Designing a minibinder against the clostridial protease Prp

A leucine on one of the target's helices sits in the middle of the binding site, where side chains from the binder's first strand and second helix meet. The target is the ribosomal processing cysteine protease Prp from Clostridia, and the binder is a 78-residue miniprotein. All structures and binding outcomes here are computed predictions, not laboratory measurements.

Target sequence: MTSVTFFTKSGNLSGFEITGHSGFAGSGNDILCAALSAMTSLVATVMESSGVRHTFETDENIPKALLLTKDTTRITENLLSGLYREVLELAKEYPKHIRVEKREYHKGVN

Starting binder: MKRIYRFIQRIRNSEGEEKEFEVEAENLEELAEGLKEIAKEAIEFASKDIKDEELREKVGEAFERFISRAVKELAYAQ

This is the structural model for those sequences.
Amino acid sequence: MTSVTFFTKSGNLSGFEITGHSGFAGSGNDILCAALSAMTSLVATVMESSGVRHTFETDENIPKALLLTKDTTRITENLLSGLYREVLELAKEYPKHIRVEKREYHKGVN
Amino acid sequence: MKRIYRFIQRIRNSEGEEKEFEVEAENLEELAEGLKEIAKEAIEFASKDIKDEELREKVGEAFERFISRAVKELAYAQ
């Protein structure tokens, strides 16, 4: 099972975290993981090329990918909403392999 | 100074093989074409041991749609 959490701040998409494997046996699992990896890497590439302040962390052992934006811009909203839409559609088609949620991020609250 | 766009992705298939896909482009049109080309190659590499054509198609369409959106945002930022 791959879990994808999209973060929001004041109703605006601000980042995402992807954890786990899809749990799909064989190469089907590889395809879904490859798609998620490719789209998230492309988000980071666009943000770097556009000067959007962000952090992008990956860990192959957990596994995990985490992207957080510093600012909300037109580019961040369009990229993250587009990613959210595509991931949501894949999760609808493959609910036993991908789970998606949104979570509000509260700055300065523990 | 020429603008260089570079995208690198490493994919591992079910046999444990790894393959790196790279696009290096001097403009957004070339980047979009390169990304779409490697998308097809990466999906084929990741799925070479399965015959689930519907899965390949769904994943391919999702990535191609997202490539188009990503390039549009780069164009807007220019």

Each round makes one substitution in the working design, the best binder up to that point, and is compared with it.

Round 1. Tyr76, near the end of the binder's second helix, lies against the target's Arg74 and hydrogen bonds to it. Is Tyr76Lys good or bad for predicted binding? Result: neither. Lysine gives up Arg74 and only grazes the target's Asn78, which suggests that the tyrosine's contact is dispensable. The working design keeps Tyr76.

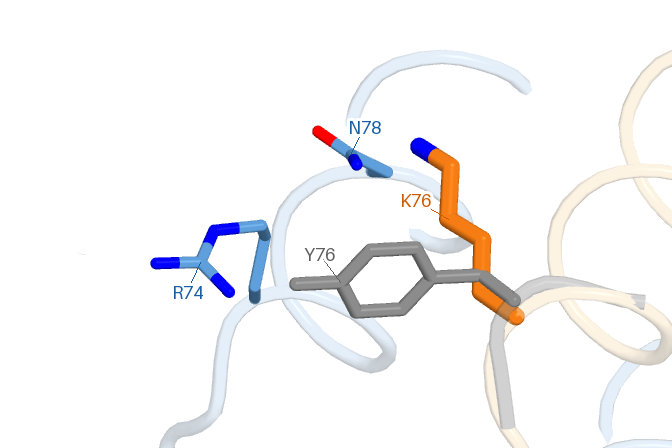
Tyr76Lys beside the target's Arg74 and Asn78, with the old side chain in gray, the new one in orange and target residues in blue. In every panel, a dashed line is a polar contact in that particular model; some don't hold up in repeat predictions, and the text doesn't count them.

Round 2. Glu73, on the same binder helix, rests against the target's Ile75, Asn78 and Leu79 and hydrogen bonds to Asn78. If you try Glu73Asp, what do you anticipate? Result: a large decline in predicted binding. Aspartate still touches Asn78 but loses the hydrogen bond and both nonpolar neighbours. The charge is the same, so the likely problem is a side chain one carbon too short. Glu73 stays.

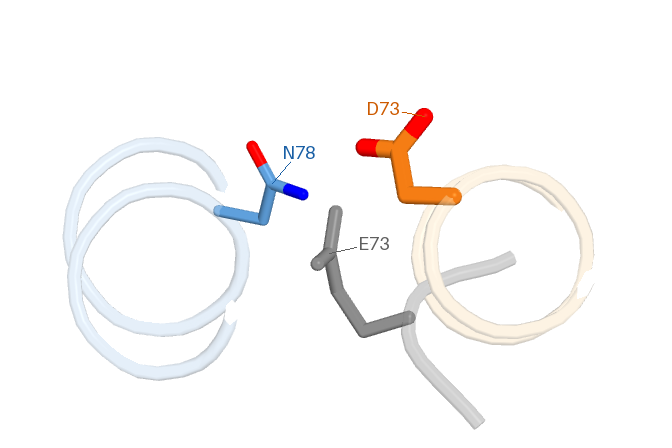
Glu73Asp near the target's Asn78, with the old binder laid onto the new pose.

Round 3. Glu54, early in the binder's second helix, sits close to another negative charge, the target's Glu93. How would Glu54Ile change the interaction? Result: it is predicted to make little difference. Isoleucine removes the like-charge pairing and just brushes the target's Tyr94. The repulsion may be mild at this edge of the site, and the substitution is set aside.

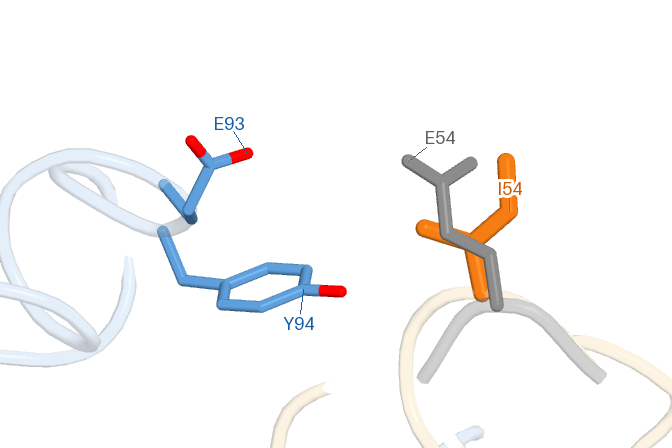
Glu54Ile with the target's Glu93 and Tyr94.

Round 4. Ile50, at the start of the binder's second helix, leans on the target's Ser27 and Ile31. Is Ile50Glu good or bad for binding? Result: neither, by the prediction. Glutamate stays against Ile31 and hydrogen bonds to the backbone of the target's Gly28. A polar contact apparently serves about as well as a nonpolar one here. Ile50 is retained.

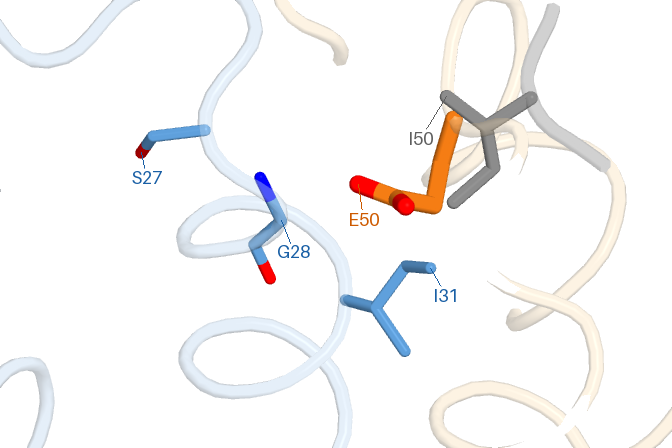
Ile50Glu with the target's Ser27, Gly28 and Ile31.

Round 5. Asn13, on the binder's first strand, makes only glancing contact with the target's Asp30. What would you expect from Asn13Asp? Result: essentially no change in computed binding. The contact remains marginal, probably too slight for the added negative charge to matter. The working design is unchanged.

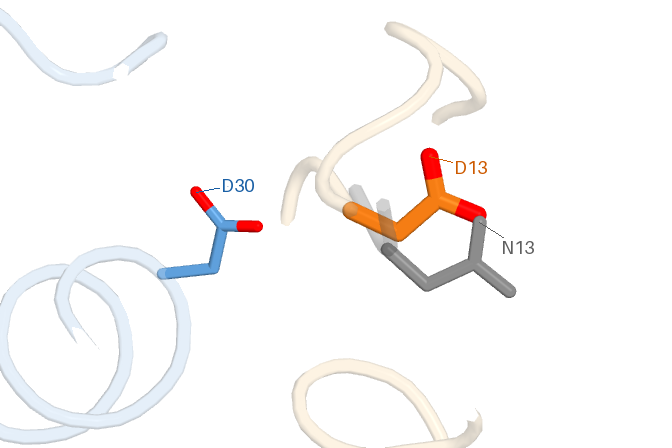
Asn13Asp near the target's Asp30.

Round 6. Ile67, on the binder's second helix, only just reaches the target's central leucine, Leu42. How would Ile67Phe change the interaction? Result: it is predicted to weaken it. The ring makes fuller contact with Leu42, so the contacts alone do not explain the decline. Its bulk may be hard to fit among the neighbouring binder side chains. Ile67 stays.

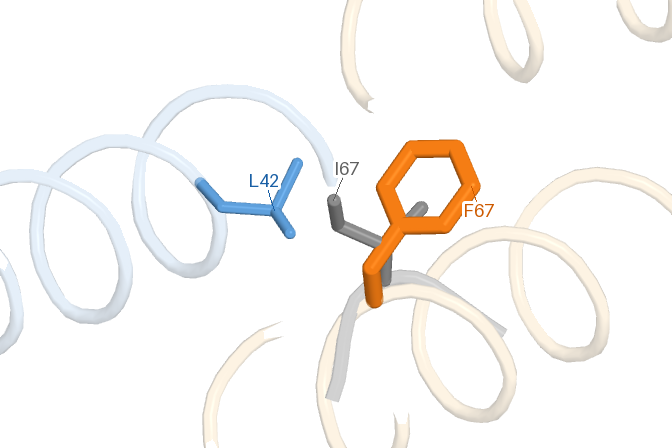
Ile67Phe beside the target's Leu42.

Round 7. Glu15 lies in a binder loop and has no lasting contact with the target. Is Glu15Leu good or bad for predicted binding? Result: neither. Leucine does not engage the target either, so it presumably has no surface to bury itself against. The substitution is not kept.

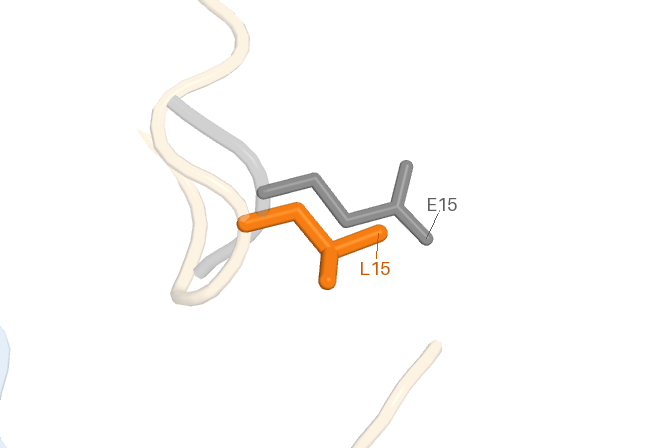
Glu15Leu, with no target residue close enough to be drawn.

Round 8. Phe63, midway along the binder's second helix, sits against the target's Ala38 and Met39. If you try Phe63Met, what do you anticipate? Result: an improvement in predicted binding. Methionine keeps Met39 and meets the target's Ala35 in place of Ala38, while the binder's Ile50 slips away from the target's Ser27 and Ile31. A flexible, unbranched side chain may follow this alanine-lined surface better than a rigid ring. Met63 enters the working design.

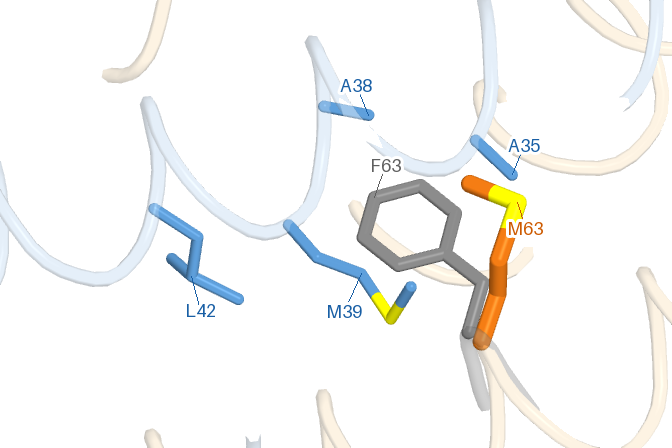
Phe63Met with the target's Ala35, Ala38, Met39 and Leu42.

Round 9. Ala70, on the binder's second helix, points its methyl group at the target's Leu42. How would Ala70Phe change the interaction? Result: it is predicted to weaken it greatly. The ring touches Leu42 and the target's Val46, but the binder's Leu74 loses Val46 and its Phe66 loses the target's Leu79. The ring seems to wedge into a tight space and displace its neighbours. Ala70 stays.

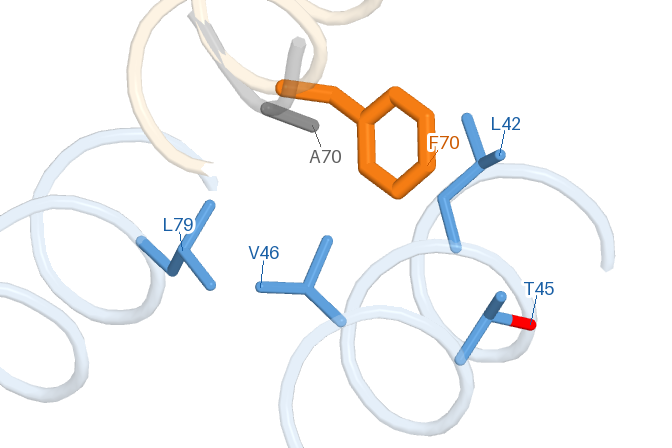
Ala70Phe with the target's Leu42, Thr45, Val46 and Leu79.

Round 10. In the working design, the binder's Glu73 forms a salt bridge with the target's Arg74, hydrogen bonds to Asn78 and touches Leu79. Is Glu73Arg good or bad for binding? Result: bad, by the prediction. Arginine keeps only a packing contact with Asn78 and brings its positive charge near the target's Arg85. Contacts along the binder's first strand also shift. Together with round 2, this suggests that the position needs both the length and the charge of glutamate, which is retained.

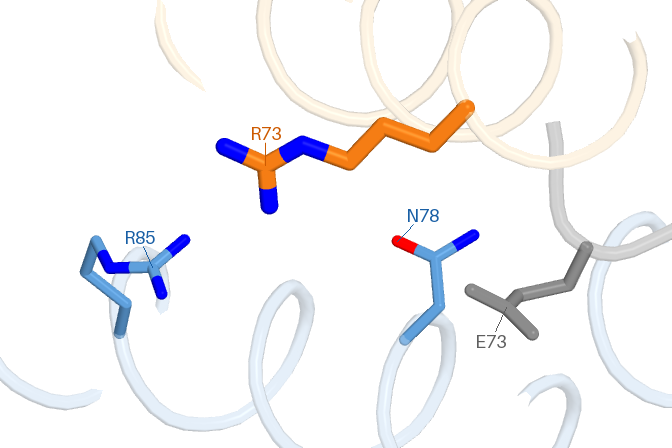
Glu73Arg with the target's Asn78 and Arg85, with the old binder laid onto the new pose.

Round 11. Ala62, on the binder's second helix, lightly skims the target's Met39, Glu86 and Leu90. What would you expect from Ala62Tyr? Result: a decline in computed binding. Tyrosine lies against the target's Glu89 and Leu90, but the binder's Phe66 and Leu74 lose the target's Leu79 and Val46, respectively, as in round 9. A large ring here may disturb the seating of the helix farther along. Ala62 stays.

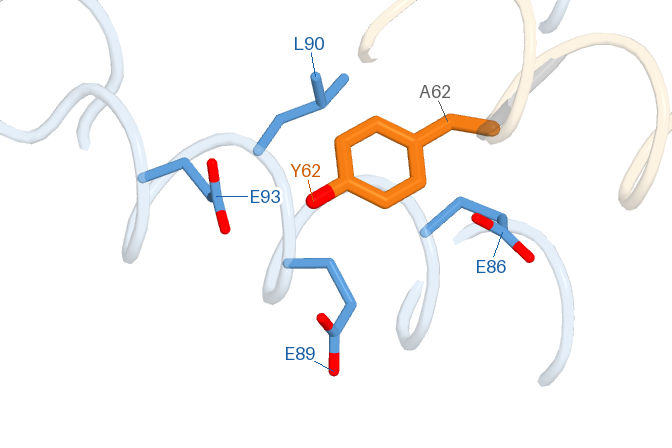
Ala62Tyr with the target's Glu86, Glu89, Leu90 and Glu93.

Round 12. The binder's Asn27 is a loop residue with no consistent target contact. How would Asn27Ser change the interaction? Result: the prediction is essentially the same. Serine also stays clear of the target, as expected when one small polar residue replaces another away from the interface. The working design keeps Asn27.

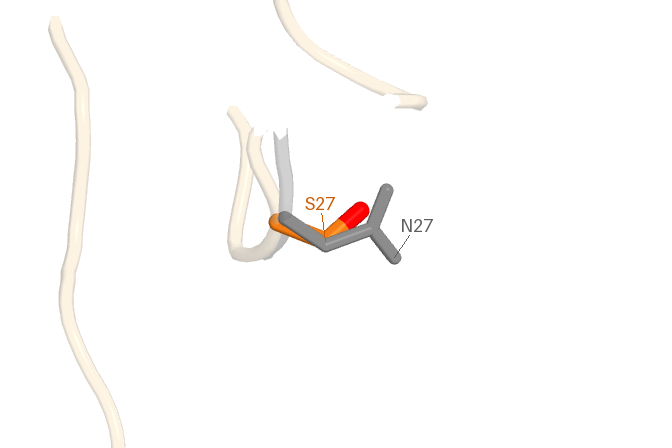
Asn27Ser in the binder, with no target residue near enough to be drawn.

Round 13. Leu55, early in the binder's second helix, nestles against the target's Ile31, Leu32 and Tyr94. Is Leu55Met good or bad for predicted binding? Result: good. Methionine holds these contacts and also reaches the target's Gly28, while the binder's Asp52 settles against Ile31. The longer, more pliable side chain probably fills this nonpolar patch more closely. Met55 joins Met63 in the working design.

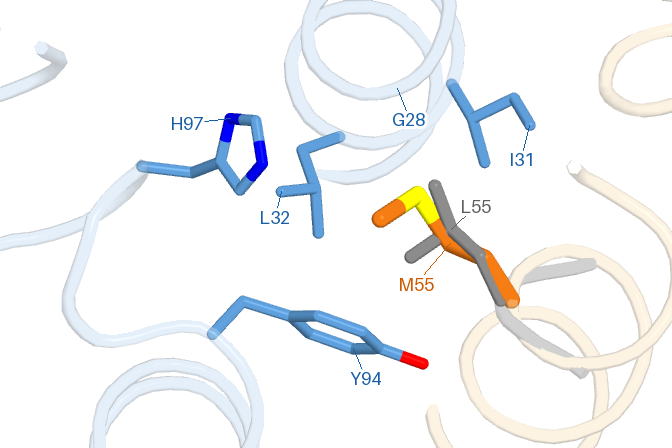
Leu55Met with the target's Gly28, Ile31, Leu32, Tyr94 and His97.

Round 14. Phe66, on the binder's second helix, sits between two target helices, touching Met39, Leu42 and Val43 on one and Gly82 and Leu83 on the other. If you try Phe66Leu, what do you anticipate? Result: a large decline in predicted binding. Leucine keeps most of these neighbours but no longer reaches Val43, and the binder's Leu35 loses the target's Leu42. The smaller side chain likely leaves the pocket underfilled. Phe66 stays.

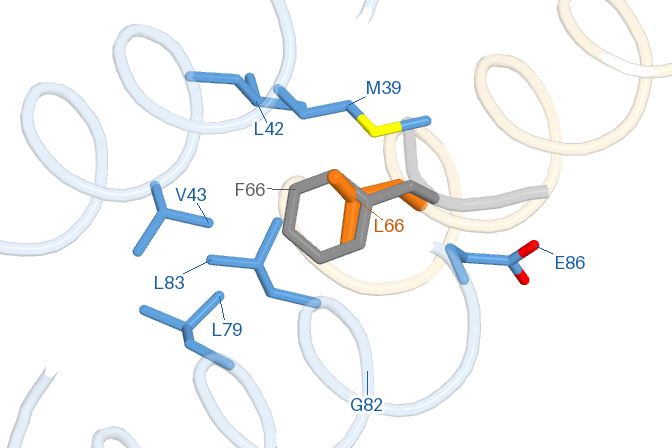
Phe66Leu with the target's Met39, Leu42, Val43, Leu79, Gly82, Leu83 and Glu86.

Round 15. Phe7, on the binder's first strand, covers the target's Ser41, Leu42 and Thr45. How would Phe7Tyr change the interaction? Result: it is predicted to weaken it sharply. The added hydroxyl allows a hydrogen bond to the backbone of the target's Ala38, but the ring loses Leu42. Farther off, the binder's Asp52 and Arg56 lose the target's Ile31. Accommodating the polar group may pull the ring out of place, at a cost the new bond does not repay. Phe7 is retained.

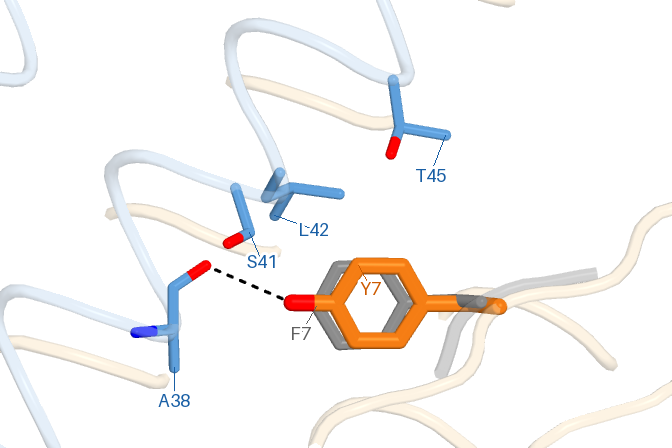
Phe7Tyr with the target's Ala38, Ser41, Leu42 and Thr45.

Round 16. The binder's Tyr76 still rests on the target's Arg74. Is Tyr76Asp good or bad for binding? Result: bad, by the prediction. Aspartate forms a salt bridge with Arg74, yet at the far end of the site the binder loses contacts with the target's Ser27 and Ile31. Since lysine is tolerated in round 1, loss of the ring is an unlikely explanation, and the local contacts offer no other. Aspartate may simply suit the end of this helix poorly. Tyr76 stays.

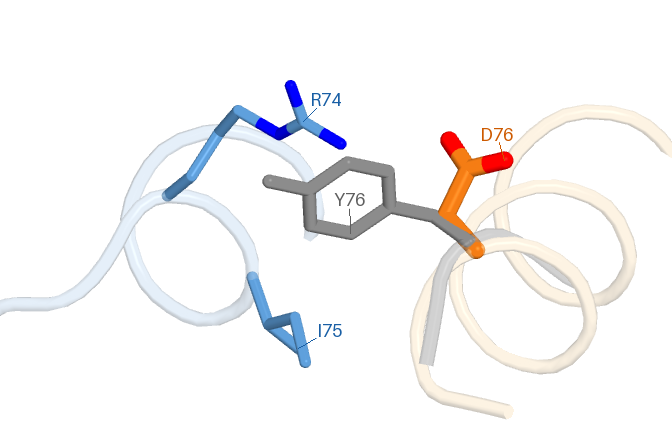
Tyr76Asp with the target's Arg74 and Ile75.

Round 17. Arg69, on the binder's second helix, lies over the target's Gly82. What would you expect from Arg69Leu? Result: a decline in computed binding. Leucine touches the target's Leu79 instead, and the binder's Ser14 and Ala46 lose their distant contacts with the target's Asp30 and, for Ala46, Ile31. Arginine's long side chain may cover the flat surface at the glycine better than a branched one can. Arg69 stays.

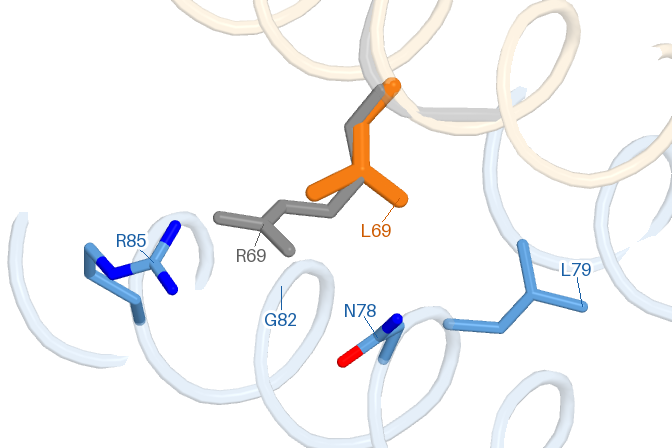
Arg69Leu with the target's Asn78, Leu79, Gly82 and Arg85.

The best design overall is the one from round 13, carrying Leu55Met/Phe63Met. Its predicted binding is far better than that of the starting binder, and its interface is modelled with confidence.

Final binder: MKRIYRFIQRIRNSEGEEKEFEVEAENLEELAEGLKEIAKEAIEFASKDIKDEEMREKVGEAMERFISRAVKELAYAQ

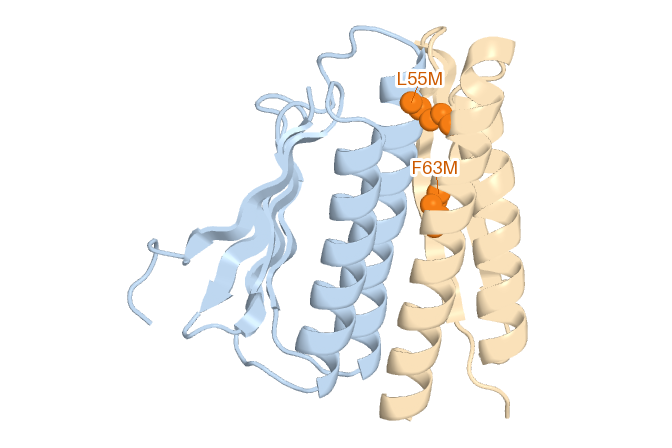
The final complex, with the target in pale blue, the binder in pale orange and the side chains changed by Leu55Met/Phe63Met as orange spheres.

What does this target want from a binder? The predictions favor a closely fitted nonpolar core around the target's Leu42. The binder's Phe66 fills the pocket between the target helices, and its Phe7 covers Leu42 from the strand. Both do much better as phenylalanine than as the close relative tried. Flexible methionines are favored at binder position 55, against the target's Gly28, Ile31, Leu32 and Tyr94, and at position 63, against Ala35 and Met39. Beside the core, the predictions favor glutamate at binder position 73, where it reaches the target's Arg74 and Asn78, and arginine over leucine at position 69.

They disfavor aromatic rings in place of the binder's Ala62, Ile67 and Ala70, a shorter or positive side chain at 73, and aspartate at 76. The substitutions tried at peripheral binder positions 13, 15, 27, 50 and 54 make little predicted difference. A new hydrogen bond or salt bridge is no guarantee of improvement, and the predicted gains here come from refining nonpolar contacts that the binder already makes.